User: The target is a bacterial HPr domain-containing protein: MKVTIRNRLGLHARAAGKLRNLAEQFQSQITVVSGHTTVNAKSVLGLMALEASQGTQLMLRAEGPDSEQALQALADLIEQRFGESE
The starting binder is a nanobody: QVQLQESGGGLVQPGGSLRLSCAASGFALSDYAMSWVRQAPGEGREWVSSIIEEFDFTFYAKSVKGRFTIARDNVKNTLYLLMDSLKSDDTAVYYCAKSTPGYPGQYDSWGQGTQVTVSS

In silico complex, binder last:
């Protein structure tokens, strides 16, 4: 599933923390891909290593019994700018 | 004992709106992730929307995003699905589902369902 970072600060520590916390609620294995880099969505350090700024396109992948719900939840969090006003 | 009862279904024209209700008893809605799941005739069950208890975080299946809104009223212990811009493809029995603790995508209790029919 393709998503675009929408918040001004991008995938900084607080946003990465929110994404990881949401991802941990799902049984599925979840990965985030940016170019050639693949990271575990359940790792804050991994997410921050992507250095994803506003406008960066990412690929979300999930495998497991709740994969559809996991992908849509993470996509919706990103679309809502991680709850940030900008 | 956990009980879920859906209501508010009916026959509606394309483009119309409905509000579904799910009255819960035997547990507090605020303690669990809750979902709407639908089943069209001859089809498997399709997840529609969920609300996670911790942040009242809502998320939606791609097919309904922007048209449907999930909400809950913890005082009335009632879950809602507000459906706008209904299409014929939304015709289904809609079920309210209580998630297994800690696993929003797994369900341990279901209601009997309410029929939504969208036809011209």
How does it sit on the target?

Expert: The structures and binding outcomes here are all computed, not measured. With each chain numbered sequentially, the binder's CDR2 lays Phe57 and Phe59 across target Leu22, Phe26, Gln69, Ala73, Asp76 and Leu77. CDR3 meets target Gln25, Phe26, Gln27 and Gln69. In the framework, Trp47 rests near target Gln72, the Tyr60 backbone hydrogen-bonds to target Asp76, and Lys65 forms salt bridges with target Asp76 and Glu79.

User: With alanine in place of the binder's Pro104, does binding go down?

Expert: No, predicted binding rises greatly, and this variant becomes the running best. In CDR3, proline lies against target Gln25 and Phe26. Alanine keeps the Phe26 contact and adds a backbone-to-backbone hydrogen bond with Gln25, plausibly because it has the amide hydrogen that proline lacks. Binder Tyr103 also reaches Phe26.

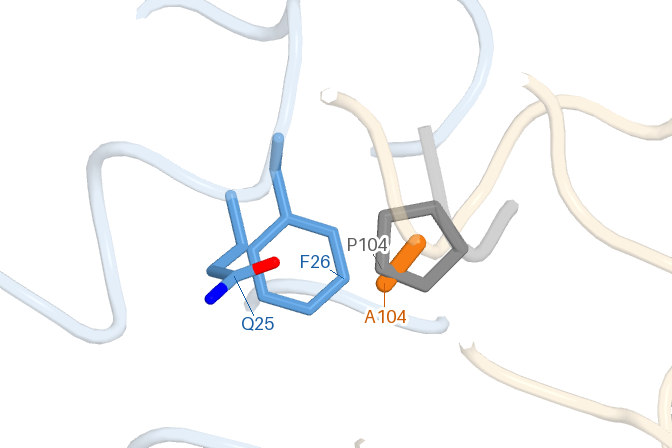
Alanine (orange) replaces Pro104 (gray) beside target Gln25 and Phe26 (blue). Here and below, any dashes link polar atoms that lie close in one sampled model; the text counts only contacts that most of the models share.

User: Is binding lower or higher with serine in place of Thr58?

Expert: Higher, in the prediction, so serine is carried forward. Either CDR2 residue only grazes target Asp76 and Gln80. The gain may be indirect, as binder Phe55 now settles against target Asn21, Leu22 and Gln25.

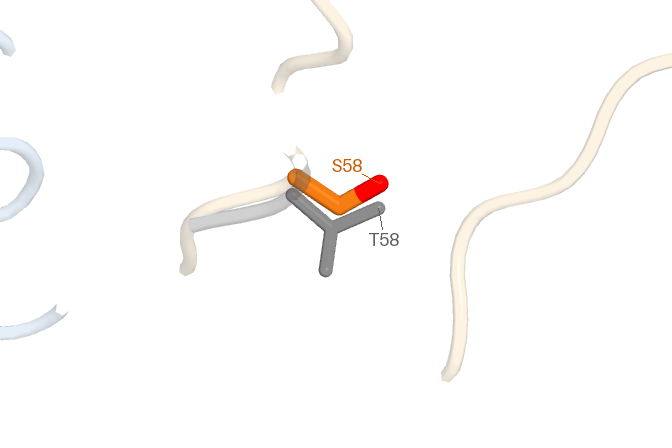
Serine replaces Thr58, with no target residue close enough to draw.

User: Summarise the consequence of histidine in place of Tyr107.

Expert: Essentially unaltered predicted binding, so the running best stands. The CDR3 tyrosine hydrogen-bonds to target Gln69, which histidine hardly reaches, suggesting that this bond contributes little.

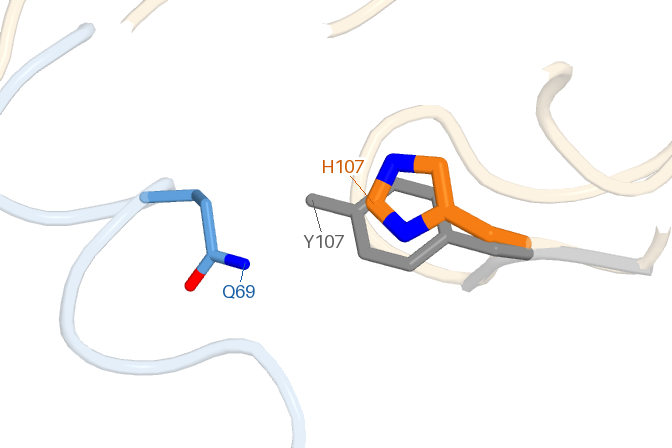
Histidine replaces Tyr107 near target Gln69.

User: Explain what leucine in place of Phe55, valine in place of Ala104, methionine in place of Gly105 and phenylalanine in place of Tyr107 do together.

Expert: They enhance predicted binding, and all enter the running best. Leu55 keeps the contacts with target Asn21, Leu22 and Gln25. Val104 retains the backbone bond and adds packing against Gln25. Met105 fills space against target Phe26, Asp66 and Gln69, which glycine only skims, while Phe107 gives up the Gln69 bond. Fuller packing may explain the gain, but no single substitution can be credited.

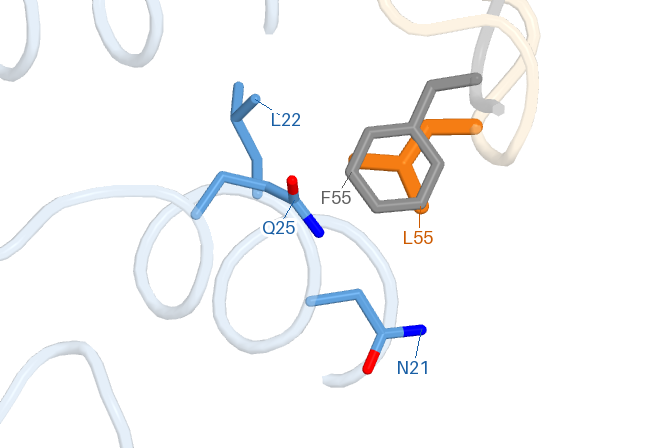
Leucine replaces Phe55 beside target Asn21, Leu22 and Gln25.

User: Is a variant with valine in place of Phe57, isoleucine in place of Phe59, histidine in place of Tyr103 and lysine in place of Gln106 worth keeping?

Expert: No, predicted binding declines sharply. Of the broad patch under the phenylalanines, Val57 keeps only target Leu22 and Ile59 only Ala73. His103 and Lys106 scarcely reach target Gln27, and binder Tyr60 loses its bond to target Asp76. The damage may come from both loops.

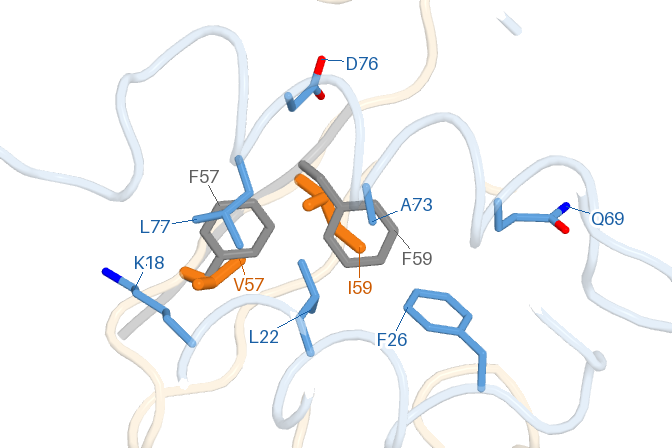
Valine and isoleucine replace Phe57 and Phe59 near target Leu22, Phe26, Ala73 and Asp76.

User: What happens with glutamine in place of Val104?

Expert: Predicted binding goes down, so valine stays. Glutamine still hydrogen-bonds to target Gln25, but the backbone pairing and the contact with target Phe26 disappear. A long polar side chain seems poorly suited beside that ring.

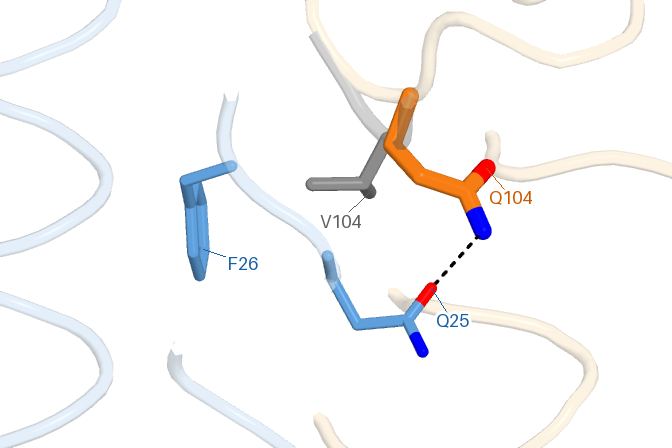
Glutamine replaces Val104 beside target Gln25 and Phe26.

User: Does binding drop with threonine back in place of Ser58?

Expert: No, it is predicted to stay level, and serine remains. Both only brush target Gln80. Serine's earlier advantage apparently depends on the surrounding residues, which now differ.

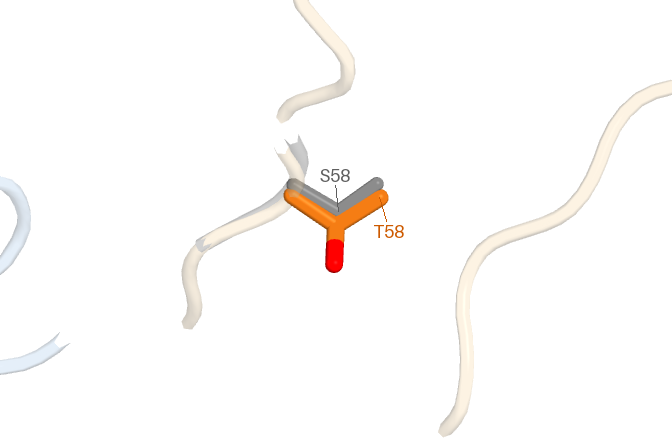
Threonine replaces Ser58, with no target residue close enough to draw.

User: Is binding lower or higher with methionine in place of Phe57, valine in place of Phe59, methionine in place of Val104 and threonine in place of Met105?

Expert: Far lower, as modelled, so none is kept. Met57 loses target Ala73, while Val59 touches nothing else. Met104 and Thr105 preserve their positions' contacts, and threonine adds a hydrogen bond to target Asp66. That points toward the missing CDR2 rings, without isolating them.

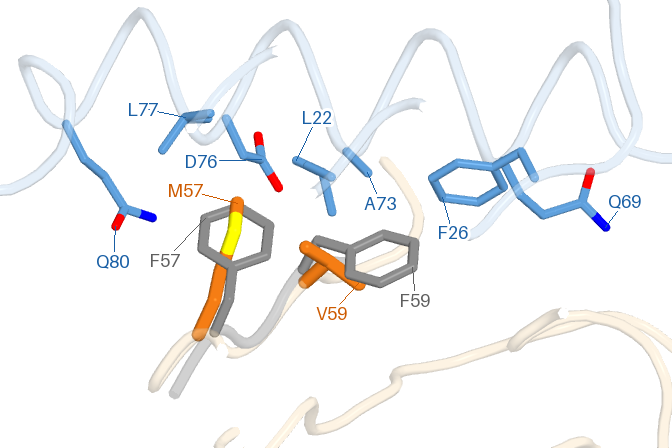
Methionine and valine replace Phe57 and Phe59 near target Leu22, Phe26, Ala73 and Leu77.

User: Summarise the effect of leucine in place of Tyr103.

Expert: Much the same computed binding, so tyrosine stays. Leucine also lies against target Phe26 and Gln27, suggesting that an aromatic ring is optional here.

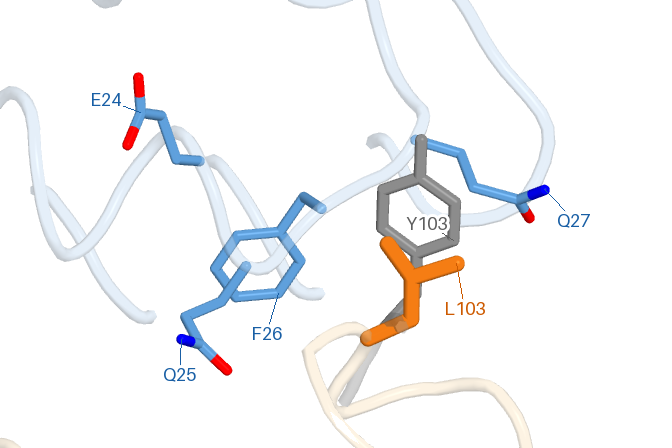
Leucine replaces Tyr103 beside target Phe26 and Gln27.

User: Explain what leucine in place of Ile52, isoleucine in place of Phe57 and phenylalanine in place of both Tyr103 and Val104 do.

Expert: They severely impair predicted binding and are dropped. The original residues cover target Gln25 to Gln27 and the patch around Leu22. The variant has no reliable modelled placement, so contacts cannot explain the loss.

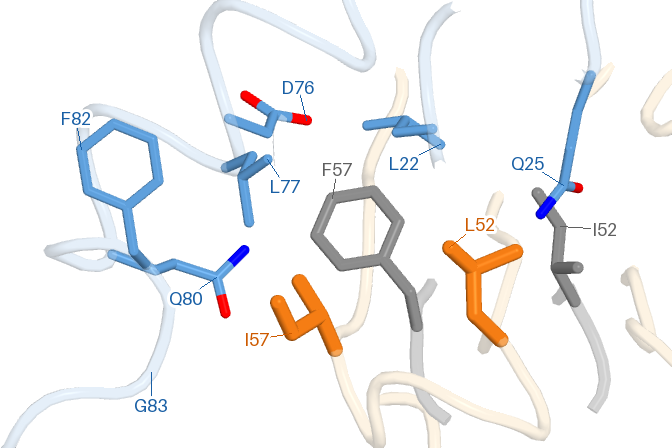
Isoleucine replaces Phe57 and leucine replaces Ile52, shown with target Leu22, Gln25, Asp76 and Leu77.

User: Is serine in place of Glu54 worth adopting?

Expert: Not especially; expected binding barely changes, and glutamate stays. This CDR2 residue only skims target Gln25, and serine makes no lasting contact, so there seems little to lose.

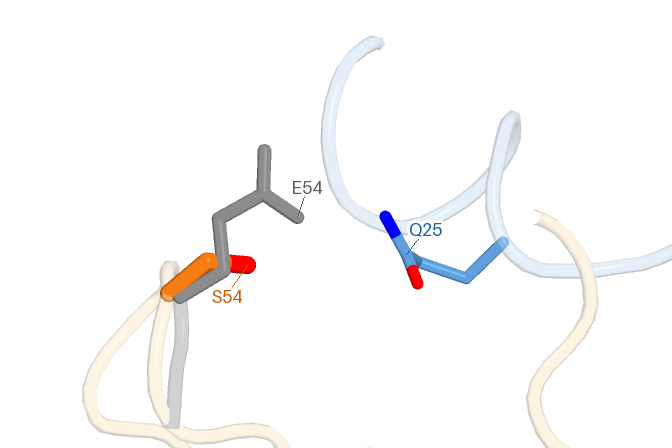
Serine replaces Glu54 near target Gln25.

User: What happens with threonine in place of Ile52?

Expert: Binding is predicted to fall, so isoleucine stays. It rests against target Gln25, which the smaller, more polar threonine hardly touches. Binder Leu55 also loses target Asn21, Leu22 and Gln25, suggesting that Ile52 braces this part of CDR2.

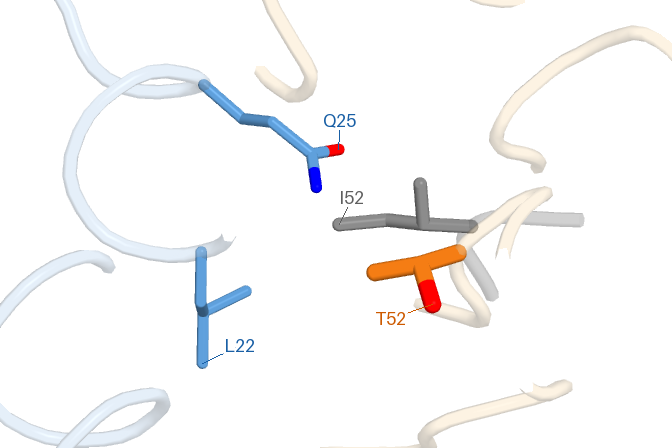
Threonine replaces Ile52 near target Leu22 and Gln25.

User: Does binding go down with valine in place of Ser58?

Expert: No, it stays level in the prediction, and serine remains. Valine likewise only grazes target Gln80, so the hydroxyl appears unnecessary.

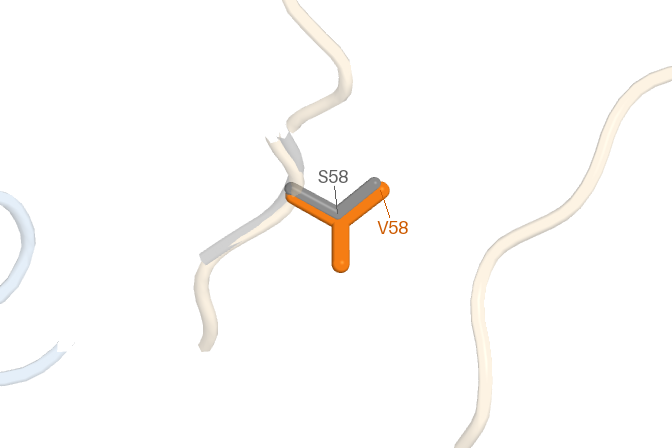
Valine replaces Ser58, with no target residue close enough to draw.

User: Is binding lower or higher with phenylalanine in place of Tyr103?

Expert: Neither; it is computed to be essentially the same, and the running best stands. The ring still meets target Phe26 and Gln27, so tyrosine's hydroxyl seems to add little.

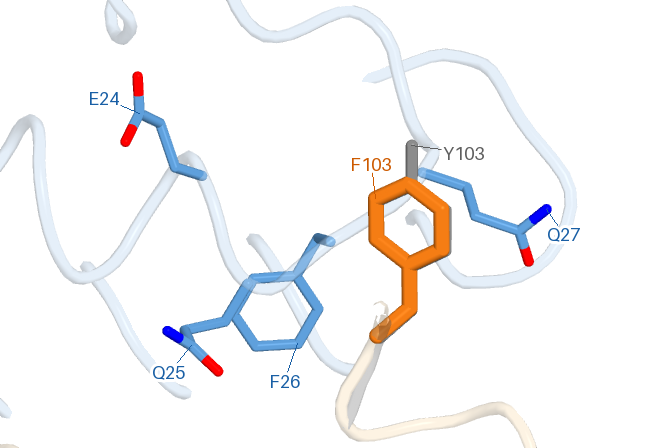
Phenylalanine replaces Tyr103 beside target Phe26 and Gln27.

User: Summarise the consequence of histidine in place of Leu55, tyrosine in place of Phe57, threonine in place of Tyr103 and leucine in place of Met105.

Expert: Greatly reduced predicted binding, so none carries forward. The original residues cover target Leu22, Phe26 and their neighbours. Added polarity may suit that surface poorly, but the variant's position is too uncertain for contacts to tell.

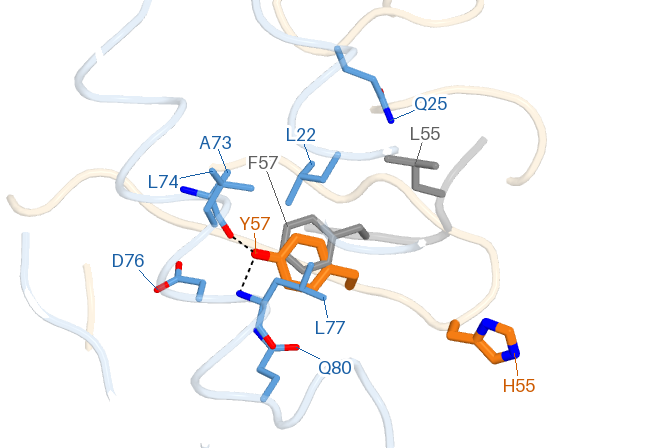
Tyrosine replaces Phe57 and histidine replaces Leu55, shown with target Leu22, Gln25, Ala73 and Leu77.

User: Explain what isoleucine in place of Val104 does.

Expert: It impairs modelled binding, so valine stays. Isoleucine keeps the backbone bond to target Gln25 and the packing against Gln25 and Phe26, but binder Ile52 and Leu55 lose their hold on Gln25. The extra bulk may nudge CDR2 away.

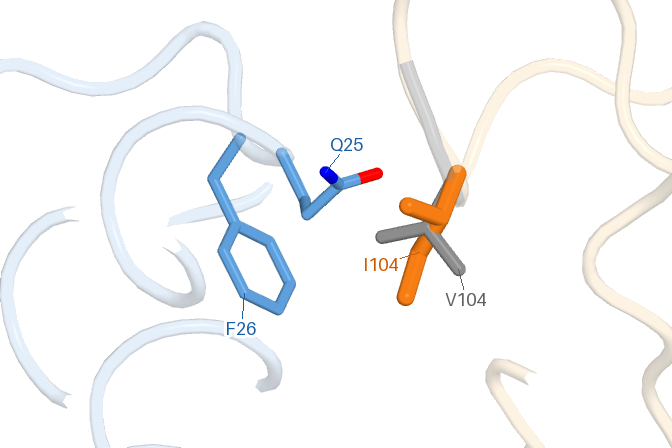
Isoleucine replaces Val104 beside target Gln25 and Phe26.

User: Is it worth adopting threonine in place of Ala28, valine in place of Phe57, glycine in place of Pro101 and glutamate in place of Gln106?

Expert: Not especially; predicted binding barely changes, and the running best stands. Binder positions 28, in CDR1, and 101, in CDR3, make no stable contact before or after. Val57 keeps only target Leu22, and Glu106 loses the bond to target Gln27, while binder Tyr103 gains target Gln25. The contacts do not explain why these losses are tolerated.

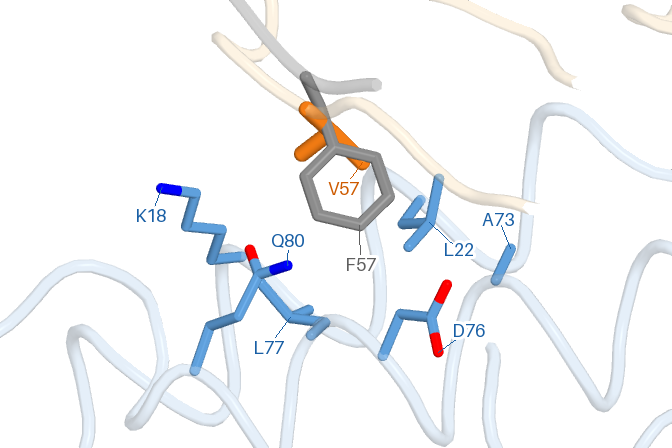
Valine replaces Phe57 near target Leu22, Ala73, Asp76 and Leu77.

User: What happens with glutamine in place of Glu54?

Expert: Binding is expected to stay put, and glutamate remains. Both merely brush target Gln25, so the charge seems unimportant.

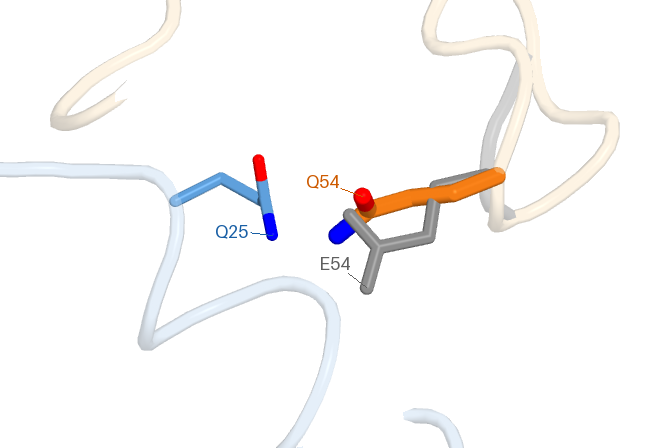
Glutamine replaces Glu54 near target Gln25.

User: Does binding go down with methionine in place of Phe59?

Expert: Yes, predicted binding falls, so phenylalanine stays. Methionine keeps target Phe26 and Ala73 but loses Gln69 and Asp76. Binder Phe57 and Lys65 also stop packing against Asp76, and Tyr60 loses its bond there. The rigid ring plausibly seats this whole region.

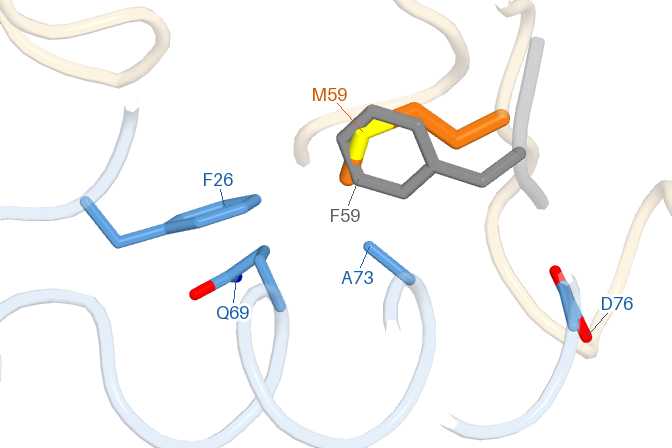
Methionine replaces Phe59 near target Phe26, Gln69, Ala73 and Asp76.

User: Which design is best overall?

Expert: The variant carrying Leu55, Ser58, Val104, Met105 and Phe107, which has a confidently modelled interface and far better predicted binding than the start: QVQLQESGGGLVQPGGSLRLSCAASGFALSDYAMSWVRQAPGEGREWVSSIIEELDFSFYAKSVKGRFTIARDNVKNTLYLLMDSLKSDDTAVYYCAKSTPGYVMQFDSWGQGTQVTVSS

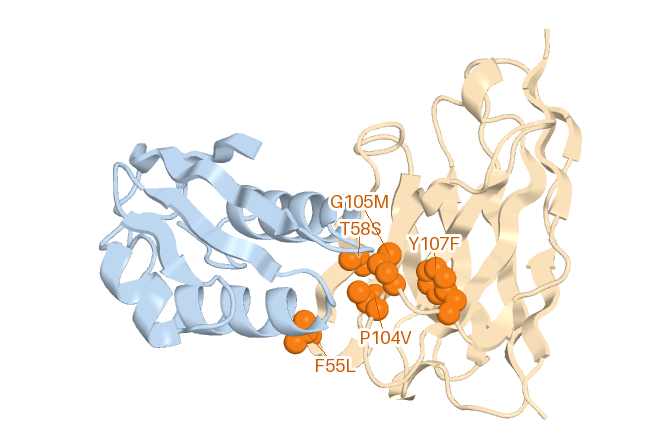
The final complex shows the target in pale blue, the binder in pale orange and the side chains that differ from the start as orange spheres.

User: What does this target want from a binder?

Expert: The predictions favor hydrophobic cover around target Leu22, Phe26 and Ala73, bordered by polar bonds from binder Tyr60 and Lys65 to target Asp76. In CDR2, they favor an aromatic ring at 59 and isoleucine at 52, with nonpolar Leu55 alongside. Phe57 is the safer choice: every sharply weaker variant replaces it, though always with other substitutions, and one combination tolerates valine.

In CDR3, they favor a compact nonpolar residue at 104 whose backbone can bond to target Gln25, and a ring or leucine at 103. Met105 packs well, though its own contribution is not isolated. Binder positions 54 and 107 look permissive, as does 58 in the final design. The predictions argue against proline, glutamine or isoleucine at 104, threonine at 52, methionine at 59, and replacing the rings at 57 and 59 together.